The binder, an antibody Fv, covers a face of the Bacteroidota toxin YoeB made of beta strands, their surrounding loops and a short stretch of helix. Basic side chains lie among nonpolar patches across this surface.

Target sequence: MAKTIRWTTRSILDRTDIYKYWLNRNRSNAYSEKLEELFEKSAELISNYPHIGLQTNYRNVFSKVVKDYKIFYRVSSIEIQILRVWDTRQRPESMKLSR

Starting design: VH: EVQLVESGGGLVQPGGSLRLSCAASGFTFSDYFMNWVRQAPGKGLEWVGEILNKSDGYTTHYAESVKGRFTISRDDSKNSLYLQMNSLKTEDTAVYYCARAEPIIVRGGYTVFVFDPWGQGTTVTVSS VL: DIVMTQTPLSLSVTPGQPASISCKSSQSLQLFGEANLLNWVLQKPGQSPQRLIYEASNRHSGVPDRFSGSGSGTDFTLKISRVEAEDVGVYYCMQDLTSPTFGQGTKLEIK

Predicted structure:
């Protein structure tokens, strides 16, 4: 059975910032809306296959690539938490990715 | 009442094997991640490992000190958690506790885990 | 592994007086700069450990309000505003940002 997805306050802000960035850059919401759809579809995929992402050295935290971004999420017994939507050219200090 | 009860501890020689059990009651066992934590005589607490639930494929993680020698498993139909200990060493002598990882949602929508409850512990002694 | 260092390792307190325990981690315990994945655990004499504080400063249900946690990042403090006889035991901080690790413990005794 698929786990419930919970977007953290910070991850919602990440999505908002990404939306605004592309809207301003492109003077159109077309790509921003495409990214939003891809983020939602990725969350649905993660809900059904929680371990599809690359494991990090943070406890039960995984990452999954979506275009130029990574979705960082934490698996818990009751839900999947989307922690961040992060630019792929950056990673959190101290975090390491497993393959 | 939410309870965890460990059993199976005893005296074993170095290089030997032992299997510990943790019987759960008073909650839906299959919903929770479970942990083993140990305490050597007169010493502090040391996390041993965890096992996730069915929807996460019963994935296990271990402390480096026990990796390759210890195996955590669970049987949700019996509300039971297990620790198989192989190639035991004298430094594995400890009281072994099972603990439930209780998820709590905190500010910002983050979930954190609290070990609650803990069992009463079962004693493993590894000596010649 | 993240190393957790507690000070003092032993503390003897007159009943009714405050107590303070420090816990320092070898690296930040903030998950993406947000939640502090630091817990406090109490082990009373002859008993198994029990939860006390989670996410650095939140009291678990049933924990008296004389217990308070504070701190962020790498530096954390547990305070007991007025020590009672039932508070004797060993206090551990632990992190679960990565594979869980515990501090060495602080033994609290009544003078």
């Amino acid at each position: 059975m698929a786990k419930t997805i919970r977007w953290t306050t910070r991850s919602i802000l990440d999505r908002t910032d990404i939306y605004k960035y592309w809207l301003n850059r492109n003077r159109s919401n077309a790509y921003s809306e495409k990214l939003e759809e891809l983020f939602e579809k990725s969350a649905e995929l993660i809900s059904n296959y929680p371990h599809i992402g690359l494991q990090t050295n943070y406890r039960n935290v995984f990452s999954k690539v979506v275009k130029d971004y990574k979705i960082f999420y934490r698996v818990s017994s009751i839900e999947i938490q989307i922690l961040r939507v992060w630019d792929t050219r950056q990673r959190p200090e101290s975090m390491k990715l497993s393959r | 009442e939410v309870q965890l009860v460990e059993s199976g501890g005893g005296l074993v020689q170095p290089g030997g094997s032992l299997r510990l059990s943790c019987a759960a009651s008073g909650f839906t066992f299959s919903d929770y991640f479970m942990n083993w934590v140990r305490q050597a005589p007169g010493k502090g607490l040391e996390w041993v490992g965890e096992i996730l639930n069915k929807s996460d494929g019963y994935t296990t993680h271990y402390a480096e000190s026990v990796k390759g020698r210890f195996t955590i498993s669970r049987d949700d139909s019996k509300n039971s958690l297990y620790l198989q200990m192989n190639s035991l060493k004298t430094e594995d002598t400890a009281v072994y506790y099972c603990a439930r990882a209780e998820p709590i949602i905190v500010r910002g929508g983050y979930t954190v885990f609290v070990f609650d409850p803990w069992g009463q512990g079962t004693t493993v002694t590894v000596s010649s | 592994d993240i190393v957790m260092t507690q000070t003092p390792l032993s503390l003897s307190v007159t009943p009714g007086q405050p107590a303070s325990i420090s816990c320092k981690s070898s690296q930040s315990l903030q998950l993406f700069g947000e939640a502090n994945l630091l817990n406090w655990v109490l082990q009373k004499p002859g008993q198994s450990p029990q939860r006390l504080i989670y996410e650095a400063s939140n009291r678990h249900s049933g924990v008296p309000d004389r217990f308070s946690g504070s701190g962020s990042g790498t530096d954390f403090t547990l305070k007991i505003s007025r020590v009672e006889a039932e508070d004797v035991g060993v206090y551990y901080c632990m992190q679960d940002l990565t594979s869980p690790t515990f501090g060495q413990g602080t033994k609290l005794e009544i003078k």

Every complex described here is a computed model, and every binding outcome is a prediction drawn from it, not a measurement. Numbering runs sequentially along each chain. Binder residues are marked HC (heavy chain) or LC (light chain), and unmarked residues belong to the target. Each mutant is made from, and compared with, the best design so far, called the current lead.

## HC 113 and LC 37

HC F113->L + LC L37->I is predicted to be harmless, and the starting design remains the current lead. In CDR-H3, the phenylalanine ring rests against R74 and S76, whereas leucine only grazes N60. In CDR-L1, either side chain just brushes R74. The ring's packing appears dispensable in this pairing.

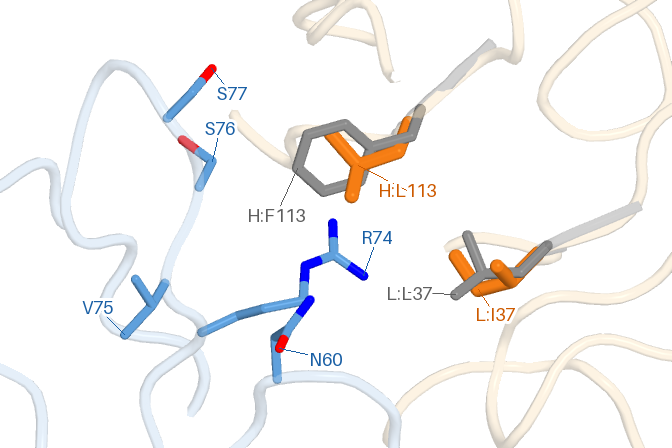
HC F113->L + LC L37->I near N60, R74 and S76, with old side chains gray, new ones orange and target residues blue. Here and below, any dashes link polar atoms that lie close in one sampled model; some don't hold up in repeat predictions, and the text doesn't count them.

## HC 109 and LC 100

HC G109->R + LC P100->D is predicted to be very harmful and is dropped. The CDR-H3 glycine skims R6, T8 and Q81, and the CDR-L3 proline lies against R59. The mutant cannot be placed reliably on the target, so contacts cannot explain the loss or assign it to either mutation.

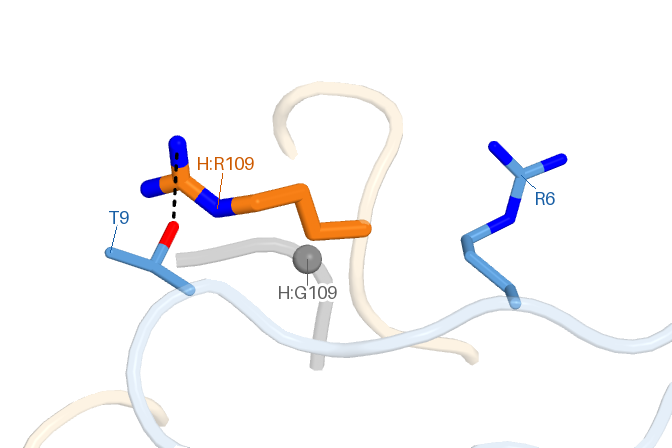
HC G109->R with target residues R6 and T9.

## Glutamine at HC 52

For HC L52->Q, in CDR-H2, the predicted effect is neutral. Leucine makes only glancing contact with H51 and N60, while glutamine hydrogen-bonds to N60. HC T59 gains contact with H51, but HC F33 leaves V75 and HC D56 loses its backbone hydrogen bond to H51. Gains and losses seem to cancel, and the current lead stands.

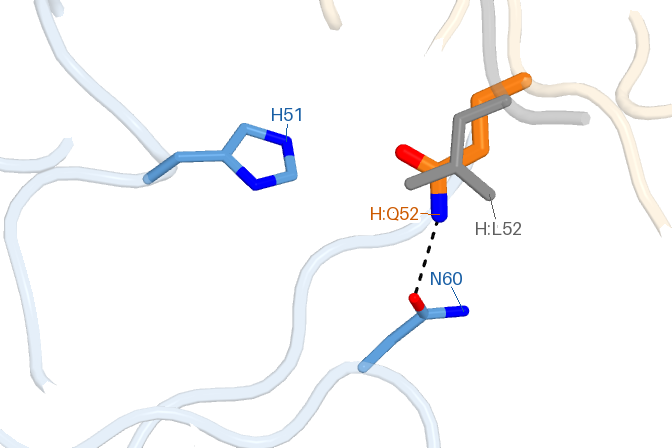
HC L52->Q beside H51 and N60.

## Tyrosine at HC 108

HC G108->Y is predicted to be harmless but is not adopted. This CDR-H3 glycine pairs its backbone with that of T9. Tyrosine gives up the hydrogen bond and merely brushes T8 and T9, suggesting that the bond contributes little.

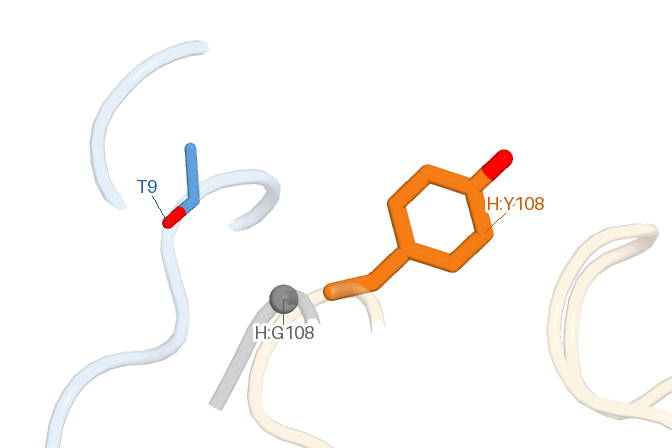
HC G108->Y beside T9.

## HC 52 and LC 98

HC L52->M + LC T98->Y is predicted to be helpful, and this mutant becomes the current lead. Flexible, unbranched methionine settles against H51 and V75, where leucine sits loosely. In CDR-L3, threonine hardly reaches N57, Y58 and R59, but tyrosine lies against the first two. HC T59 also meets H51, while HC D56 loses its backbone bond there. Closer packing probably explains the gain, although this mutant alone cannot divide the credit.

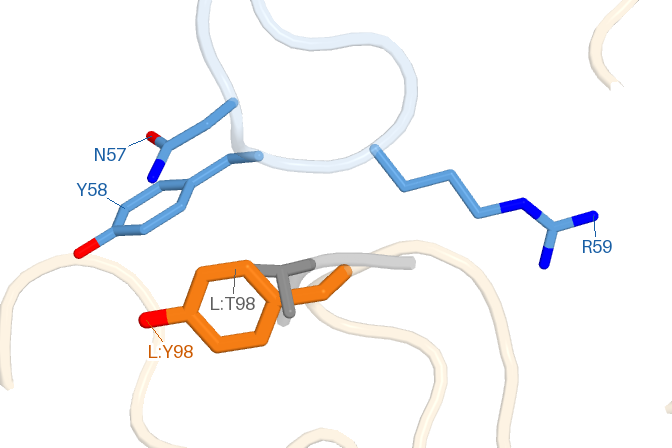
LC T98->Y alongside N57, Y58 and R59.

## Asparagine at HC 56

HC D56->N, in CDR-H2, is predicted to be harmful and is set aside. Aspartate forms a salt bridge with K3 and both touches and hydrogen-bonds to H51. Asparagine instead bonds to H51 through its backbone and touches V75, while HC M52 loses its packing with V75 and HC T111 its packing with Q81. Since aspartate and asparagine are similar in size, the missing charge is a likely cause.

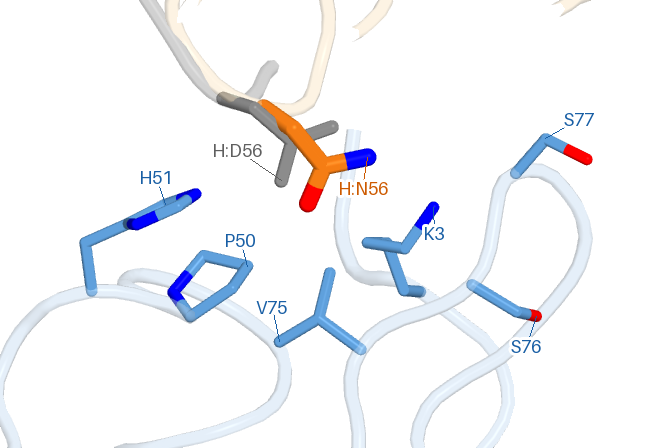
HC D56->N among K3, H51 and V75.

## Tyrosine at HC 33

The prediction for HC F33->Y is neutral, leaving the current lead unchanged. The CDR-H1 ring covers V75, S76 and S77. Tyrosine leaves V75 but adds hydrogen bonds to the backbone of S76 and S77. Meanwhile HC N53 loses its bond to S77, HC M52 parts from V75 and HC T59 from H51, so the new bonds appear only to replace existing interactions.

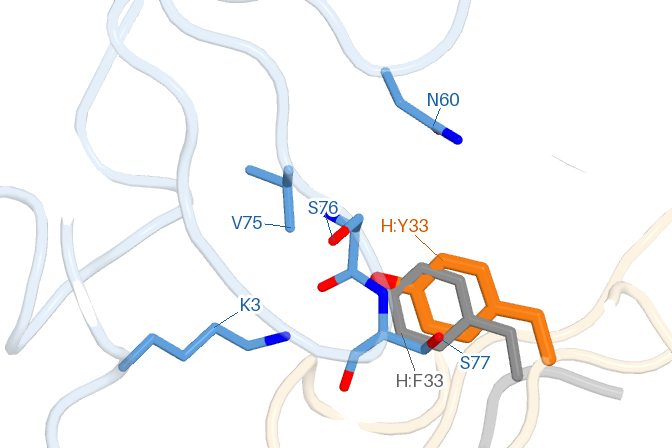
HC F33->Y next to V75, S76 and S77.

## Alanine at HC 110

HC Y110->A is predicted to be harmless, though it is not carried forward. Removing this CDR-H3 ring reduces close packing with T8 and L83 to faint contact. A new salt bridge from LC D96 to R74 may compensate, or the ring may simply add little.

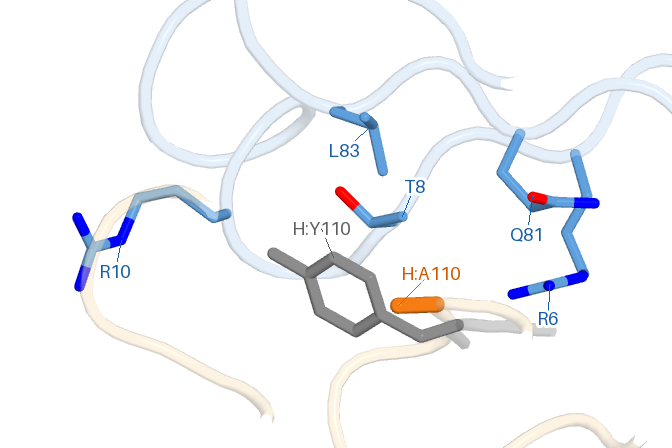
HC Y110->A near R6, T8 and L83.

## HC 52 and LC 97

Together, HC M52->Q + LC L97->Y are predicted to be very harmful, and neither is kept. In the current lead, methionine contacts H51 and V75, while the CDR-L3 leucine leans on Y58 and bonds backbone to backbone with R59. The mutant yields no dependable model of the complex. The earlier tolerance of glutamine in place of HC L52 casts suspicion on the bulky tyrosine, but that mutation is not tested alone.

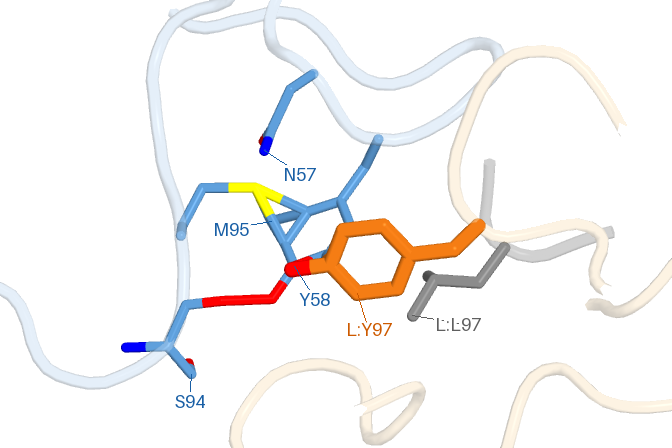
LC L97->Y with N57, Y58, S94 and M95.

## Leucine at HC 52

The reversion HC M52->L is predicted to be harmful, so methionine stays. Leucine again only skims H51 and N60, and HC F33 loses V75, although HC D56 regains its backbone bond to H51. Because LC Y98 remains, this mutant isolates a contribution from methionine, probably its closer fit against H51 and V75.

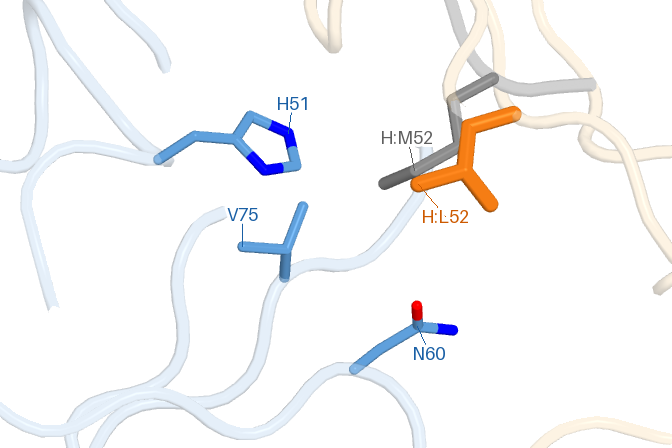
HC M52->L near H51, N60 and V75.

## Glycine at LC 96

LC D96->G is predicted to be harmful and is discarded. The CDR-L3 aspartate lies against R59 and forms a salt bridge with it. Glycine offers only a backbone hydrogen bond to R74. Elsewhere LC Y98 gains a bond to S94, and HC M52 loses V75. The new hydrogen bonds apparently cannot replace the charge pairing and packing.

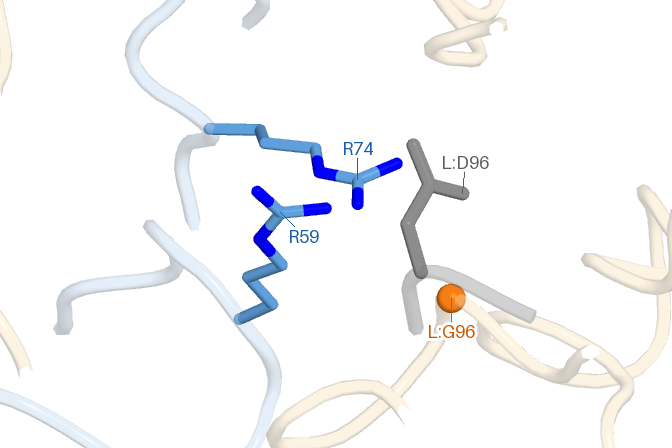
LC D96->G with R59 and R74.

## HC 56 and HC 111

For HC D56->I + HC T111->A, the predicted effect is harmful, and the current lead holds. Isoleucine trades the bonds to K3 and H51 for nonpolar contact with P50, F62 and V75. In CDR-H3, alanine keeps the backbone bonds to R74 and Q81 but lacks threonine's side-chain bonds to E79 and Q81. Neighboring contacts shift too, with HC M52 exchanging H51 for F62. The mutations cannot be separated, but the result agrees with the asparagine mutant in suggesting a preference for an acid near K3.

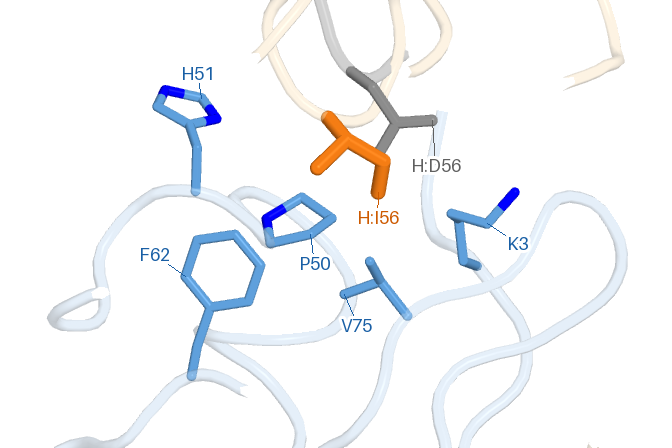
HC D56->I among K3, P50, H51, F62 and V75.

## Glutamine at HC 53

HC N53->Q is predicted to be helpful and joins the current lead. The longer CDR-H2 amide keeps its hydrogen bond to the S77 backbone, rests against that residue and also bonds to K3. This bridging plausibly explains the gain. Contacts in CDR-H3 shift as well: HC I105 meets I78, HC T111 moves its packing from Q81 to S76, and HC G108 loses its bond to T9.

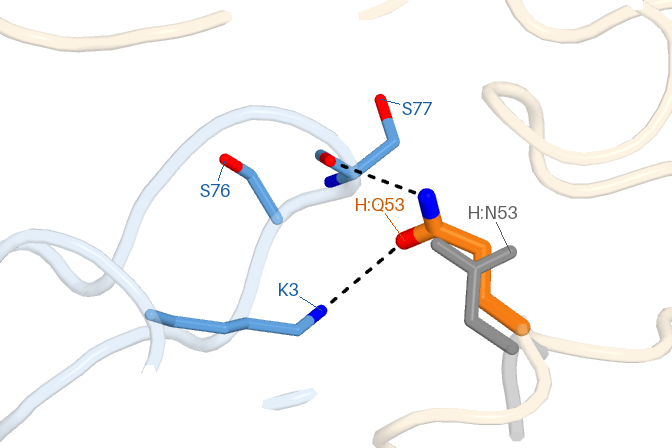
HC N53->Q with K3, S76 and S77.

## HC 103 and LC 98

HC P103->S + LC Y98->V is predicted to be harmful and is not retained. In CDR-H3, serine preserves proline's contact with I78 and adds a hydrogen bond to S77. Valine still touches Y58 but falls short of N57. Despite some gains elsewhere, HC M52 and HC D56 both lose hold of H51. Poorer coverage of N57 or H51 could account for the decline, and either mutation could be responsible.

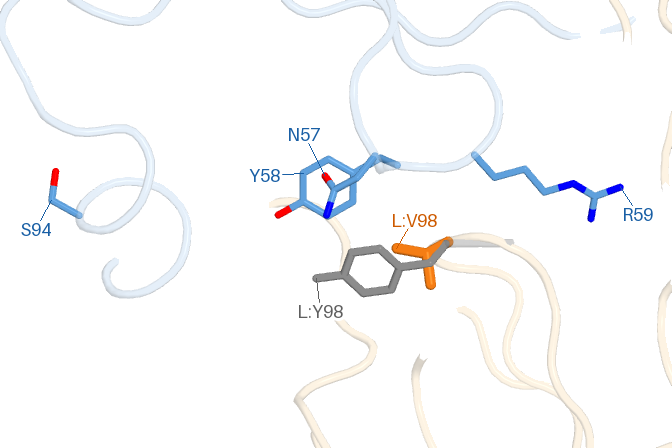
LC Y98->V near N57, Y58, R59 and S94.

## Glutamate at HC 101

With HC A101->E the predicted effect is helpful, and the mutant takes over as the current lead. This CDR-H3 alanine has no lasting contact with the target, whereas glutamate forms a salt bridge with R59. That arginine already pairs with HC E50 and LC D96, but its broad guanidinium group seems able to use another partner. HC E50 also gains a bond to N60, HC F33 returns to V75, and HC G108 regains its bond to T9.

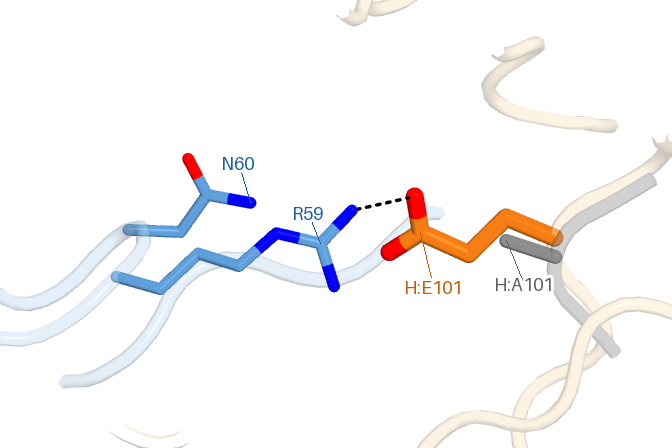
HC A101->E beside R59 and N60.

## HC 108 and HC 111

HC G108->T + HC T111->Y is predicted to be harmless, without displacing the current lead. Threonine loses the backbone bond to T9. Tyrosine keeps the backbone bonds to R74 and Q81 and a hydrogen bond to E79, and lies against both E79 and Q81. HC 111 seems to accept a larger residue that preserves these interactions.

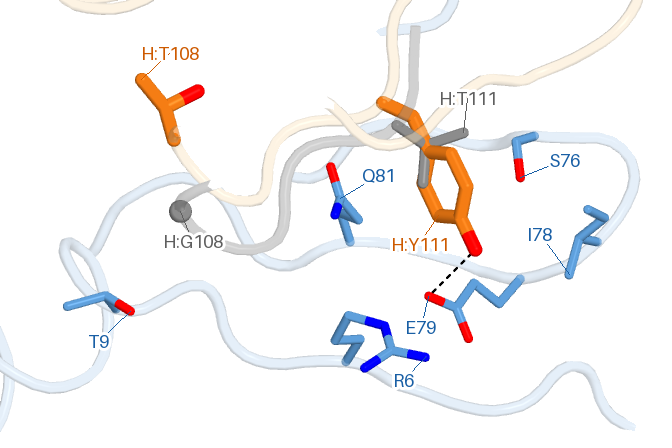
HC G108->T + HC T111->Y near T9, E79 and Q81.

## Arginine at HC 57

HC G57->R is predicted to be neutral and is left out. Neither residue makes sustained contact with the target from this CDR-H2 position, which probably explains why the added size and charge go unnoticed.

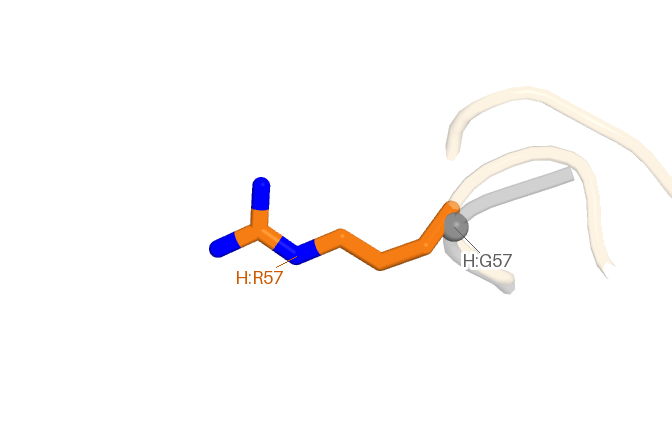
HC G57->R, with no target residue close enough to show.

## The resulting design

The best design carries HC L52->M + HC N53->Q + HC A101->E + LC T98->Y. It is predicted to bind far better than the starting design, and its interface is modeled with confidence.

Final design: VH: EVQLVESGGGLVQPGGSLRLSCAASGFTFSDYFMNWVRQAPGKGLEWVGEIMQKSDGYTTHYAESVKGRFTISRDDSKNSLYLQMNSLKTEDTAVYYCAREEPIIVRGGYTVFVFDPWGQGTTVTVSS VL: DIVMTQTPLSLSVTPGQPASISCKSSQSLQLFGEANLLNWVLQKPGQSPQRLIYEASNRHSGVPDRFSGSGSGTDFTLKISRVEAEDVGVYYCMQDLYSPTFGQGTKLEIK

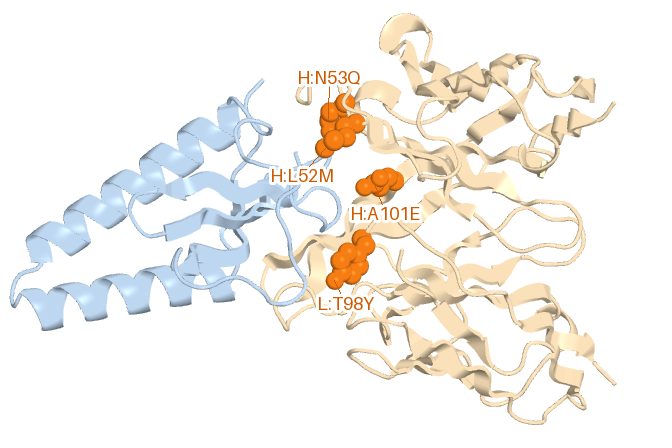
The final complex, with the target pale blue, the binder pale orange and side chains that differ from the start as orange spheres.

The predictions favor acidic side chains aimed at the target's basic ones. HC E50, HC E101 and LC D96 gather around R59, and HC D56 pairs with K3. They also favor side chains long enough to reach their partners: methionine at HC 52 for H51 and V75, and glutamine at HC 53 between K3 and S77. Tyrosine at LC 98, over N57 and Y58, fits this pattern, although it is only ever changed alongside another residue. HC F33 covers V75 through S77, and LC F32 covers the patch around F72, L83 and M95, though the latter's importance is untested.

HC 57, 108, 110 and 113 tolerate the substitutions tried, without predicted gain. The predictions argue against removing the acids at HC 56 and LC 96 or restoring leucine at HC 52. They argue most strongly against the paired mutations that alter LC L97 or LC P100 beside Y58 and R59, although the partner mutations may share the blame. On this surface, an added contact is generally favored when the existing salt bridges and the packing around H51 survive it.